A binder for this site on nucleoredoxin-like protein 2 faces a problem of mixed chemistry. The surface is mostly helical, and its few nonpolar side chains lie among glutamates, lysines and an arginine. Covering the nonpolar patch takes water away from these charged neighbours, which then need new partners.

Target sequence: MDFLSGVTLFKADGSSGLADNILSEKDFVLYYFSAHWCPPCRQFTPVLKEFYEVVKDSGVEVIFISSDRSHEDMISYMKEAHGDWYCLEYGSALVTKLKEKFGIRGIPTLIVCRKDGSLVTSSGRNHVSEKEPSAAVADWRK

Starting binder, 74 residues: SKAKEELIEMYLNDVAGMTKEFLRRFSRLLRRYVAGEDREENKPSMIFLVKRYVRVVELMFEAFLEDWNRKFNQ

Co-folded model of the target and the binder:
Amino acid sequence: MDFLSGVTLFKADGSSGLADNILSEKDFVLYYFSAHWCPPCRQFTPVLKEFYEVVKDSGVEVIFISSDRSHEDMISYMKEAHGDWYCLEYGSALVTKLKEKFGIRGIPTLIVCRKDGSLVTSSGRNHVSEKEPSAAVADWRK
Amino acid sequence: SKAKEELIEMYLNDVAGMTKEFLRRFSRLLRRYVAGEDREENKPSMIFLVKRYVRVVELMFEAFLEDWNRKFNQ
């Protein structure tokens, strides 16, 4: 979480809050690297949405990190297909920094971190795709 | 129109891709099951994957309809 200190997170409707406040009661933060122009992303997003609906009250939060080509495309993608989670500000320098930090080579990618920012897994897409949601979160707690 | 057909094709291609991925994962589990493997309680059941596949396809259709209505039905 320290790499998000002082960072503002946004929802599709334009509402916002400090990451420090939003994430204070969460156990896991899922960094979702995605874009609407990417067919595998459009295929994975509804899977993540269903996962999130099950586990959002069990200490899980999602932060969308967009590679969309415009702010409008990012917002329309969230409104059409995403769950009720957060995103980084479009065009934030943190987007590039997080891609470097997590070694992002392609999208979709889902990085699972603990509240303190430590890495649980870089294979979150597979965990979400292959496991019942509660079982996946239980595994992350071990 | 061309724009309408492009949106339909994108939707159908996305569903086809999702279906292919579902079949890949499901067939792997089915082969392990009939070989007597993966009887552990915490592993995903094939029934769960079928139910989630149906729900995900439903969500993809709802997203398509929302996009269609925004672009063509005002």

All structures here are predicted, and every verdict on binding is computed from their interfaces rather than measured.

The starting design is the first lead. On its helix 1, M10 and D14 meet target R42, M18 touches target V47, and R25 pairs with target E130. On helix 2, V56, L59 and M60 cover the patch around target P46 and V47, with F48, R52 and R55 toward one end and D67 and R70 toward the other. Residues belong to the binder unless marked as the target's.

## Round 1: N13Y, D14N, R52K

The predicted effect of N13Y, D14N and R52K on affinity is strongly detrimental. In the lead, N13 only grazes target Q43, but D14 forms a salt bridge with target R42, and R52 hydrogen-bonds to the backbone of target V128 and S129. Asparagine lacks aspartate's charge, and lysine lacks arginine's broad array of donors. Either loss could matter, but the variant cannot be placed reliably on the target.

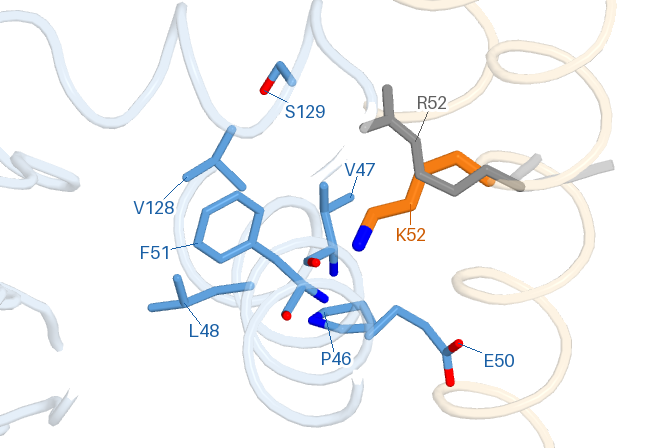
R52K laid onto the earlier pose near target V47, V128 and S129, with the old side chain gray, the new one orange and target residues blue. Throughout, dashed lines are the polar contacts of just the one model drawn; the discussion ignores those that don't recur across predictions.

## Round 2: M18S, V56Y

M18S and V56Y appear to impair predicted binding severely. Both original residues rest against target V47, and V56 also covers target P46. No dependable pose emerges; plausibly serine leaves this nonpolar patch exposed while tyrosine crowds it.

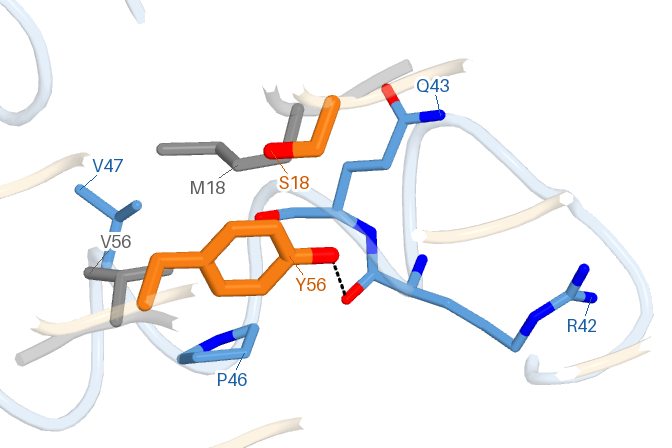
V56Y and M18S beside target Q43, P46 and V47.

## Round 3: P44R, A63E

As a result of P44R and A63E, predicted affinity increases, and this variant becomes the current lead. A63 only brushes target E80, whereas E63 rests on target A81; D67 stops packing against target E80. Position 44 makes no lasting contact in either form, although replacing proline may steady helix 2. Neither mutation can be credited alone.

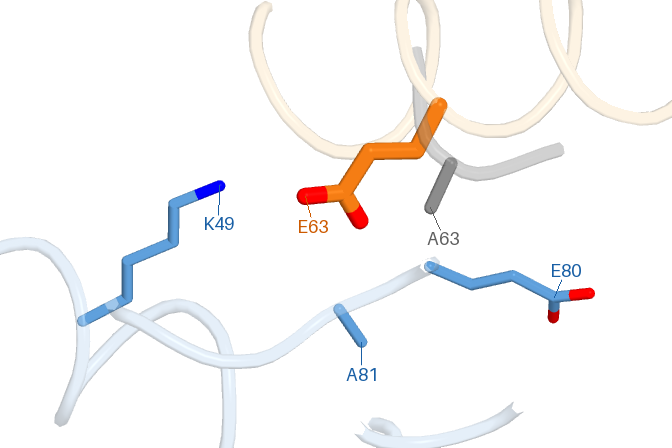
A63E beside target K49, E80 and A81.

## Round 4: D14S, R25K, E63Q

The computed effect of D14S, R25K and E63Q on affinity is strongly detrimental, and no trustworthy pose results. Serine cannot keep the salt bridge to target R42. Lysine retains the charge of R25 but may not reproduce its combined hold on target N126, S129 and E130. What glutamine does near target A81 is unknown.

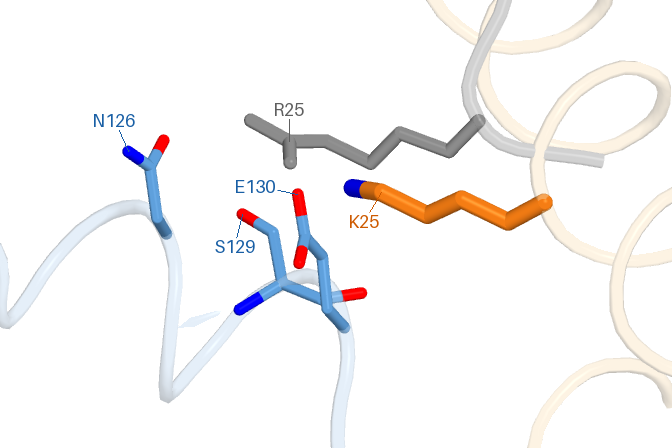
R25K beside target N126, S129 and E130.

## Round 5: D14E, G17T, V56A

D14E, G17T and V56A appear to weaken modelled binding greatly. With the pose uncertain, the reasons are inferences: glutamate may overshoot target R42, threonine adds bulk where glycine skims target Q43, and alanine offers less cover for target P46 and V47.

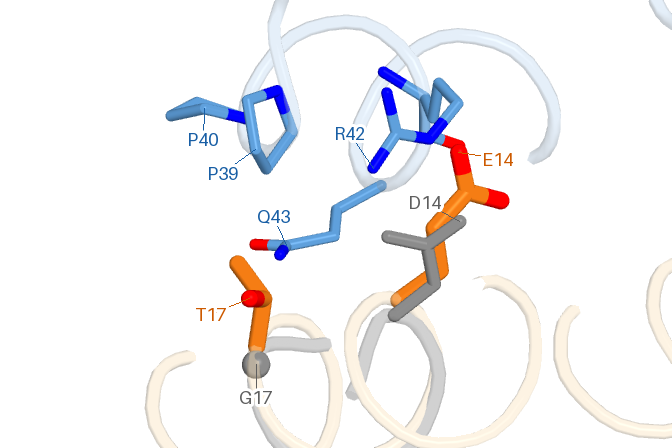
D14E and G17T laid onto the earlier pose near target R42 and Q43.

## Round 6: M18V, R70E

With M18V and R70E, predicted affinity holds about level, and the current lead stays. Valine preserves methionine's contact with target Q43. R70E turns a salt bridge with target E80 into a meeting of like charges, so this pairing near the end of helix 2 seems dispensable, unless M18V offsets its loss.

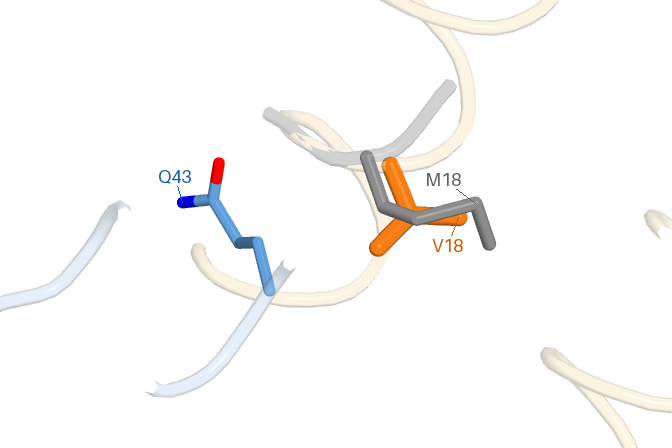
M18V beside target Q43.

## Round 7: R25K, L49Y, E63F

The expected effect of R25K, L49Y and E63F on affinity is strongly detrimental. F63 extends its contact from target A81 to target P46 and E80, while position 49 remains marginal. However, K25 loses arginine's hydrogen bond to target N126 and salt bridge to target E130, and R28 also loses its bridge to that glutamate. These polar losses may outweigh the added packing.

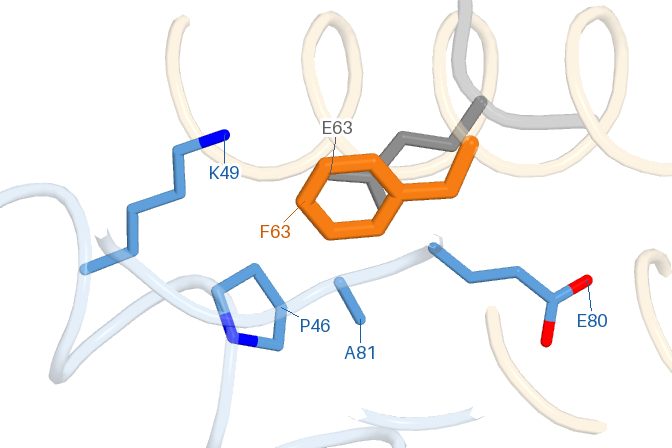
E63F beside target P46, E80 and A81.

## Round 8: R52W, R55K, L59Q

R52W, R55K and L59Q appear to impair predicted binding severely, leaving no reliable pose. Tryptophan is unlikely to reproduce the hydrogen bonds from R52 to the target backbone. The other mutations alter two partners of target E50, changing the salt-bridging group at 55 and making the nonpolar side chain at 59 polar.

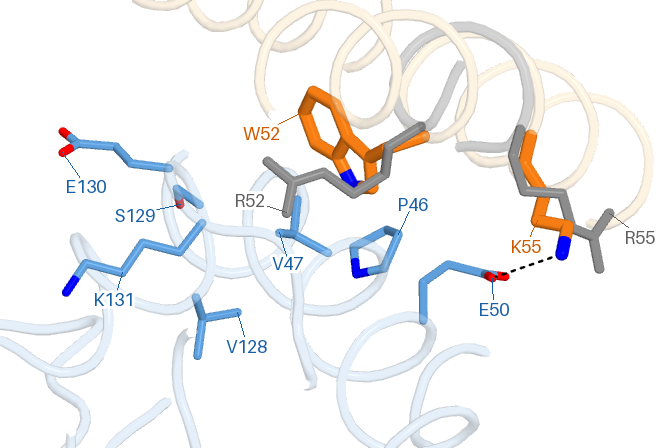
R52W and R55K beside target E50, V128 and S129.

## Round 9: E21Q, S45K, E63A

As a result of E21Q, S45K and E63A, computed affinity increases, and all three pass into the current lead. E21 has no stable partner, whereas Q21, whose amide can donate as well as accept, hydrogen-bonds to target Q43. K45 just reaches target E132, and the restored A63 lies against target E80 and A81. Each mutation also makes the binder more positive, which may suit this glutamate-rich site.

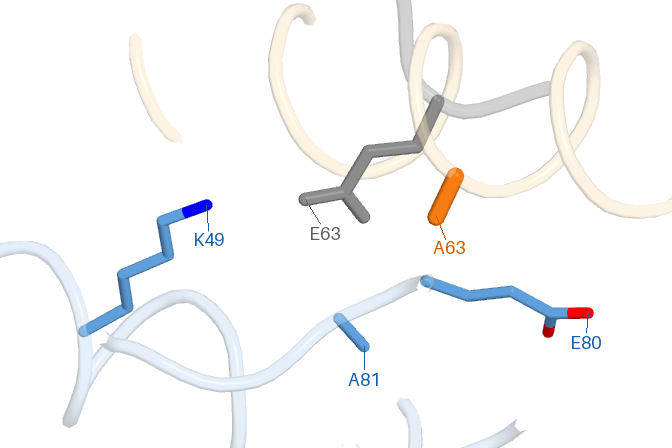
E63A beside target K49, E80 and A81.

## Round 10: F48W, E66K, D67S

The predicted effect of F48W, E66K and D67S on affinity is beneficial, making this variant the current lead. The larger ring of W48 adds target K131 to phenylalanine's contacts with target E132 and P133. S67 replaces a like-charge encounter with a hydrogen bond to target E80. K66 still touches that glutamate, though it lies near the positive target K49. The gains probably outweigh this repulsion and the loss of the bridge between R55 and target E50.

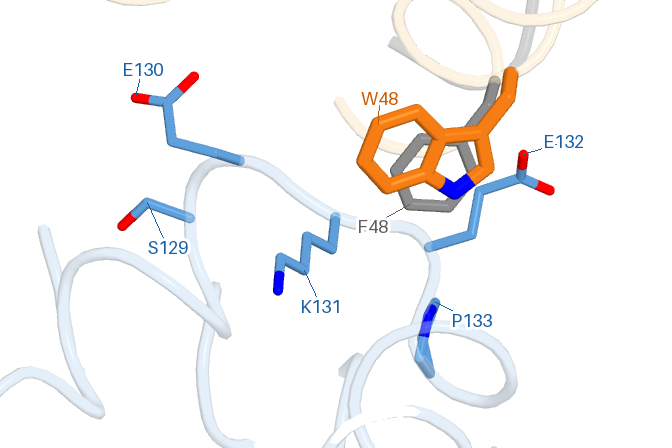
F48W beside target K131, E132 and P133.

## Round 11: A63L, K66T

A63L and K66T appear to reduce modelled binding sharply. Alanine sits against target A81, yet the larger leucine only grazes that region, and T66 loses touch with target E80. The distant bridge from R25 to target E130 also disappears, suggesting that the whole binder shifts.

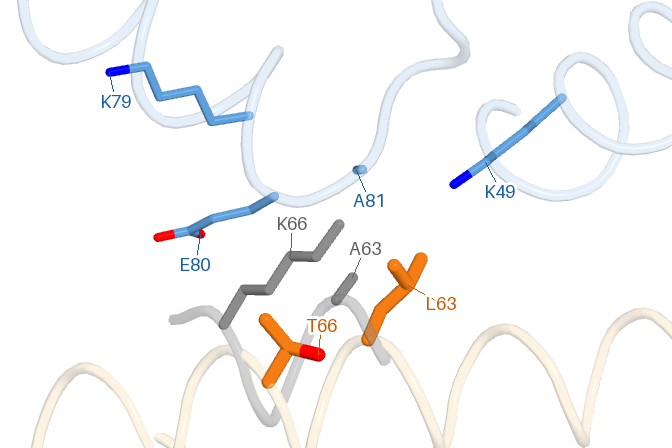
A63L and K66T beside target K49, E80 and A81.

## Round 12: R55M, V56M, A63E

As a result of R55M, V56M and A63E, predicted affinity decreases steeply. M55 still touches target E50 but cannot keep the salt bridge that R55 now makes with target E53. M56 reaches beyond target P46 and V47 to target E50, while M18 loses target V47, perhaps through crowding. E63 adds contact with target E80; its presence in the improved variant of round 3 cautions against blaming it alone.

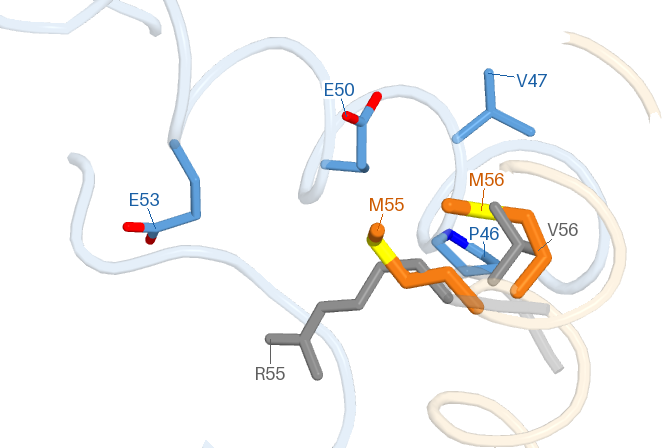
V56M and R55M beside target P46, V47, E50 and E53.

## Round 13: M10Y, G17S, Q21S

The expected effect of M10Y, G17S and Q21S on affinity is detrimental. Flexible M10 fits against target H36 and R42, whereas tyrosine only brushes the latter. S21 seems too short to keep the hydrogen bond to target Q43. New contacts from S17 and D14 to that glutamine apparently do not compensate.

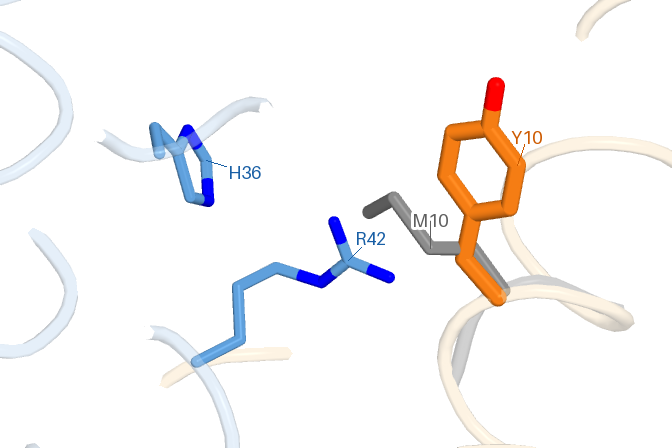
M10Y beside target H36 and R42.

## Round 14: W48H, R55N, R70N

W48H, R55N and R70N appear to impair predicted binding. The smaller ring of histidine keeps only target E132 among tryptophan's partners. The short, neutral asparagines give up salt bridges with target E53 and E80, and R25 parts from target E130. Given round 6, position 70 may be the lesser cause.

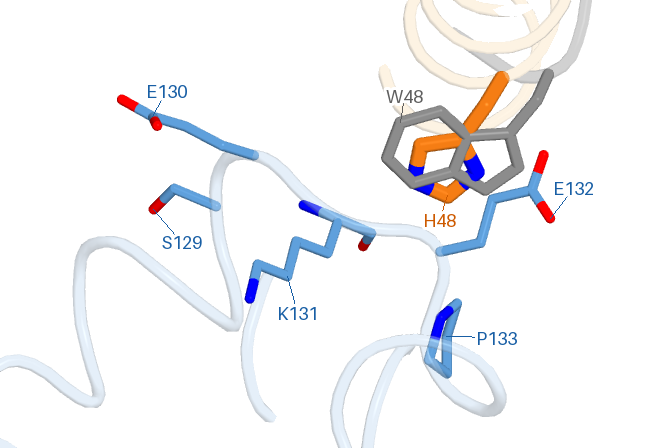
W48H beside target K131, E132 and P133.

## Round 15: D14P, R25A, L59M

As a result of D14P, R25A and L59M, computed affinity decreases. Methionine retains leucine's contacts with target P46, K49 and E50, so the cause more likely lies in helix 1. There the salt bridges to target R42 and E130 both vanish, and proline, though it touches target Q43, may distort the helix.

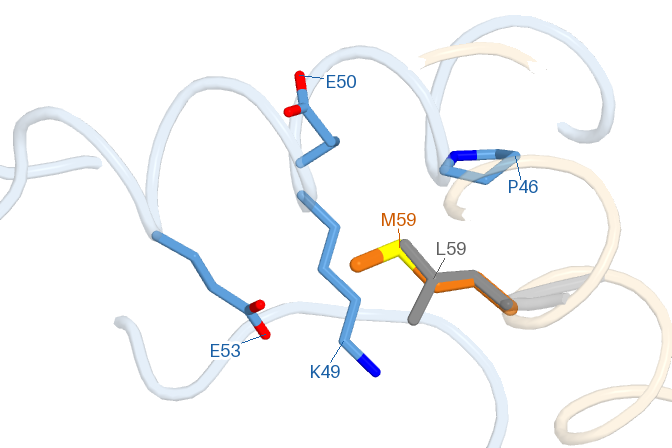
L59M beside target P46, K49 and E50.

## Round 16: R25A, V56L, A63R

The predicted effect of R25A, V56L and A63R on affinity is strongly detrimental. A25 again forfeits the bridge to target E130. L56 keeps valine's partners and R63 adds target E80, but M18 loses target Q43 and V47, and W48 loses target P133. The larger side chains may prop the surfaces apart.

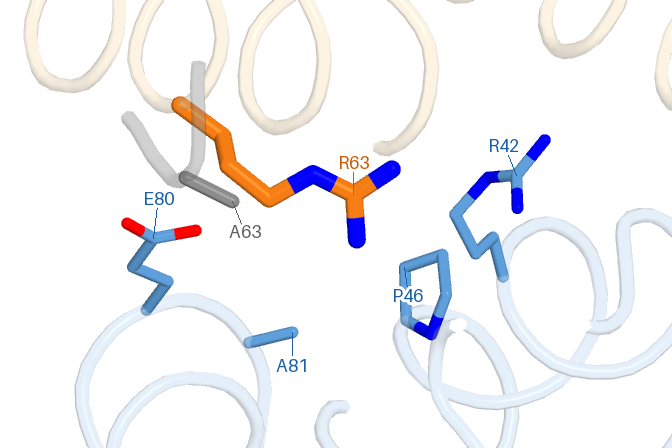
A63R beside target P46, E80 and A81.

## What the target asks of a binder

The best design in the series is the lead from round 10, with predicted binding far better than the start. It carries E21Q, P44R, S45K, F48W, E66K and D67S.

Final sequence: SKAKEELIEMYLNDVAGMTKQFLRRFSRLLRRYVAGEDREENKRKMIWLVKRYVRVVELMFEAFLKSWNRKFNQ

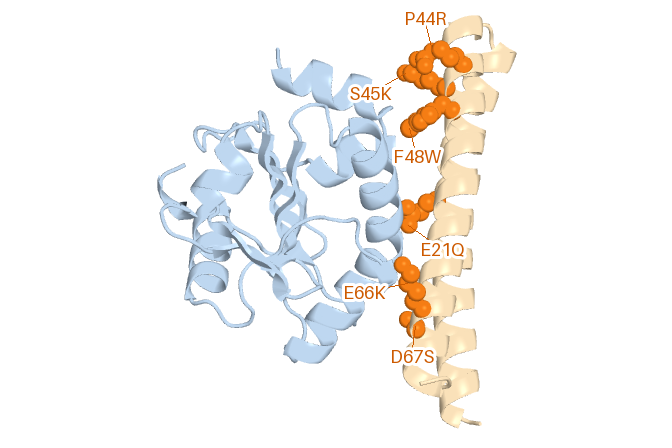
The final complex, with the target pale blue, the binder pale orange and side chains that differ from the start as orange spheres.

Because the mutations come in groups, preferences at single positions remain inferences. The predictions favor a nonpolar centre, with M18, V56, L59 and M60 over target P46 and V47. Every variant that replaces V56, whether with a larger or a smaller residue, fares much worse.

Around this centre, they favor well-matched polar partners: aspartate at 14 for target R42, glutamine at 21 for target Q43, and arginines at 25 for target E130, at 52 for the backbone of target V128 and S129, and at 55 for target E50 or E53. At the edges, they favor flexible methionine at 10, a broad aromatic ring at 48 against target K131 to P133, and a small neutral hydrogen-bonding residue at 67 beside target E80.

The predictions disfavor shortening or neutralizing the salt-bridging residues at 14, 25 and 55, and even lysine seems a poor substitute for arginine at 25 or 52. Position 63 accepts alanine and, in one setting, glutamate, while glutamine, leucine, phenylalanine and arginine occur there only in much poorer variants. Added bulk is best avoided wherever it gains a local contact at the expense of established ones.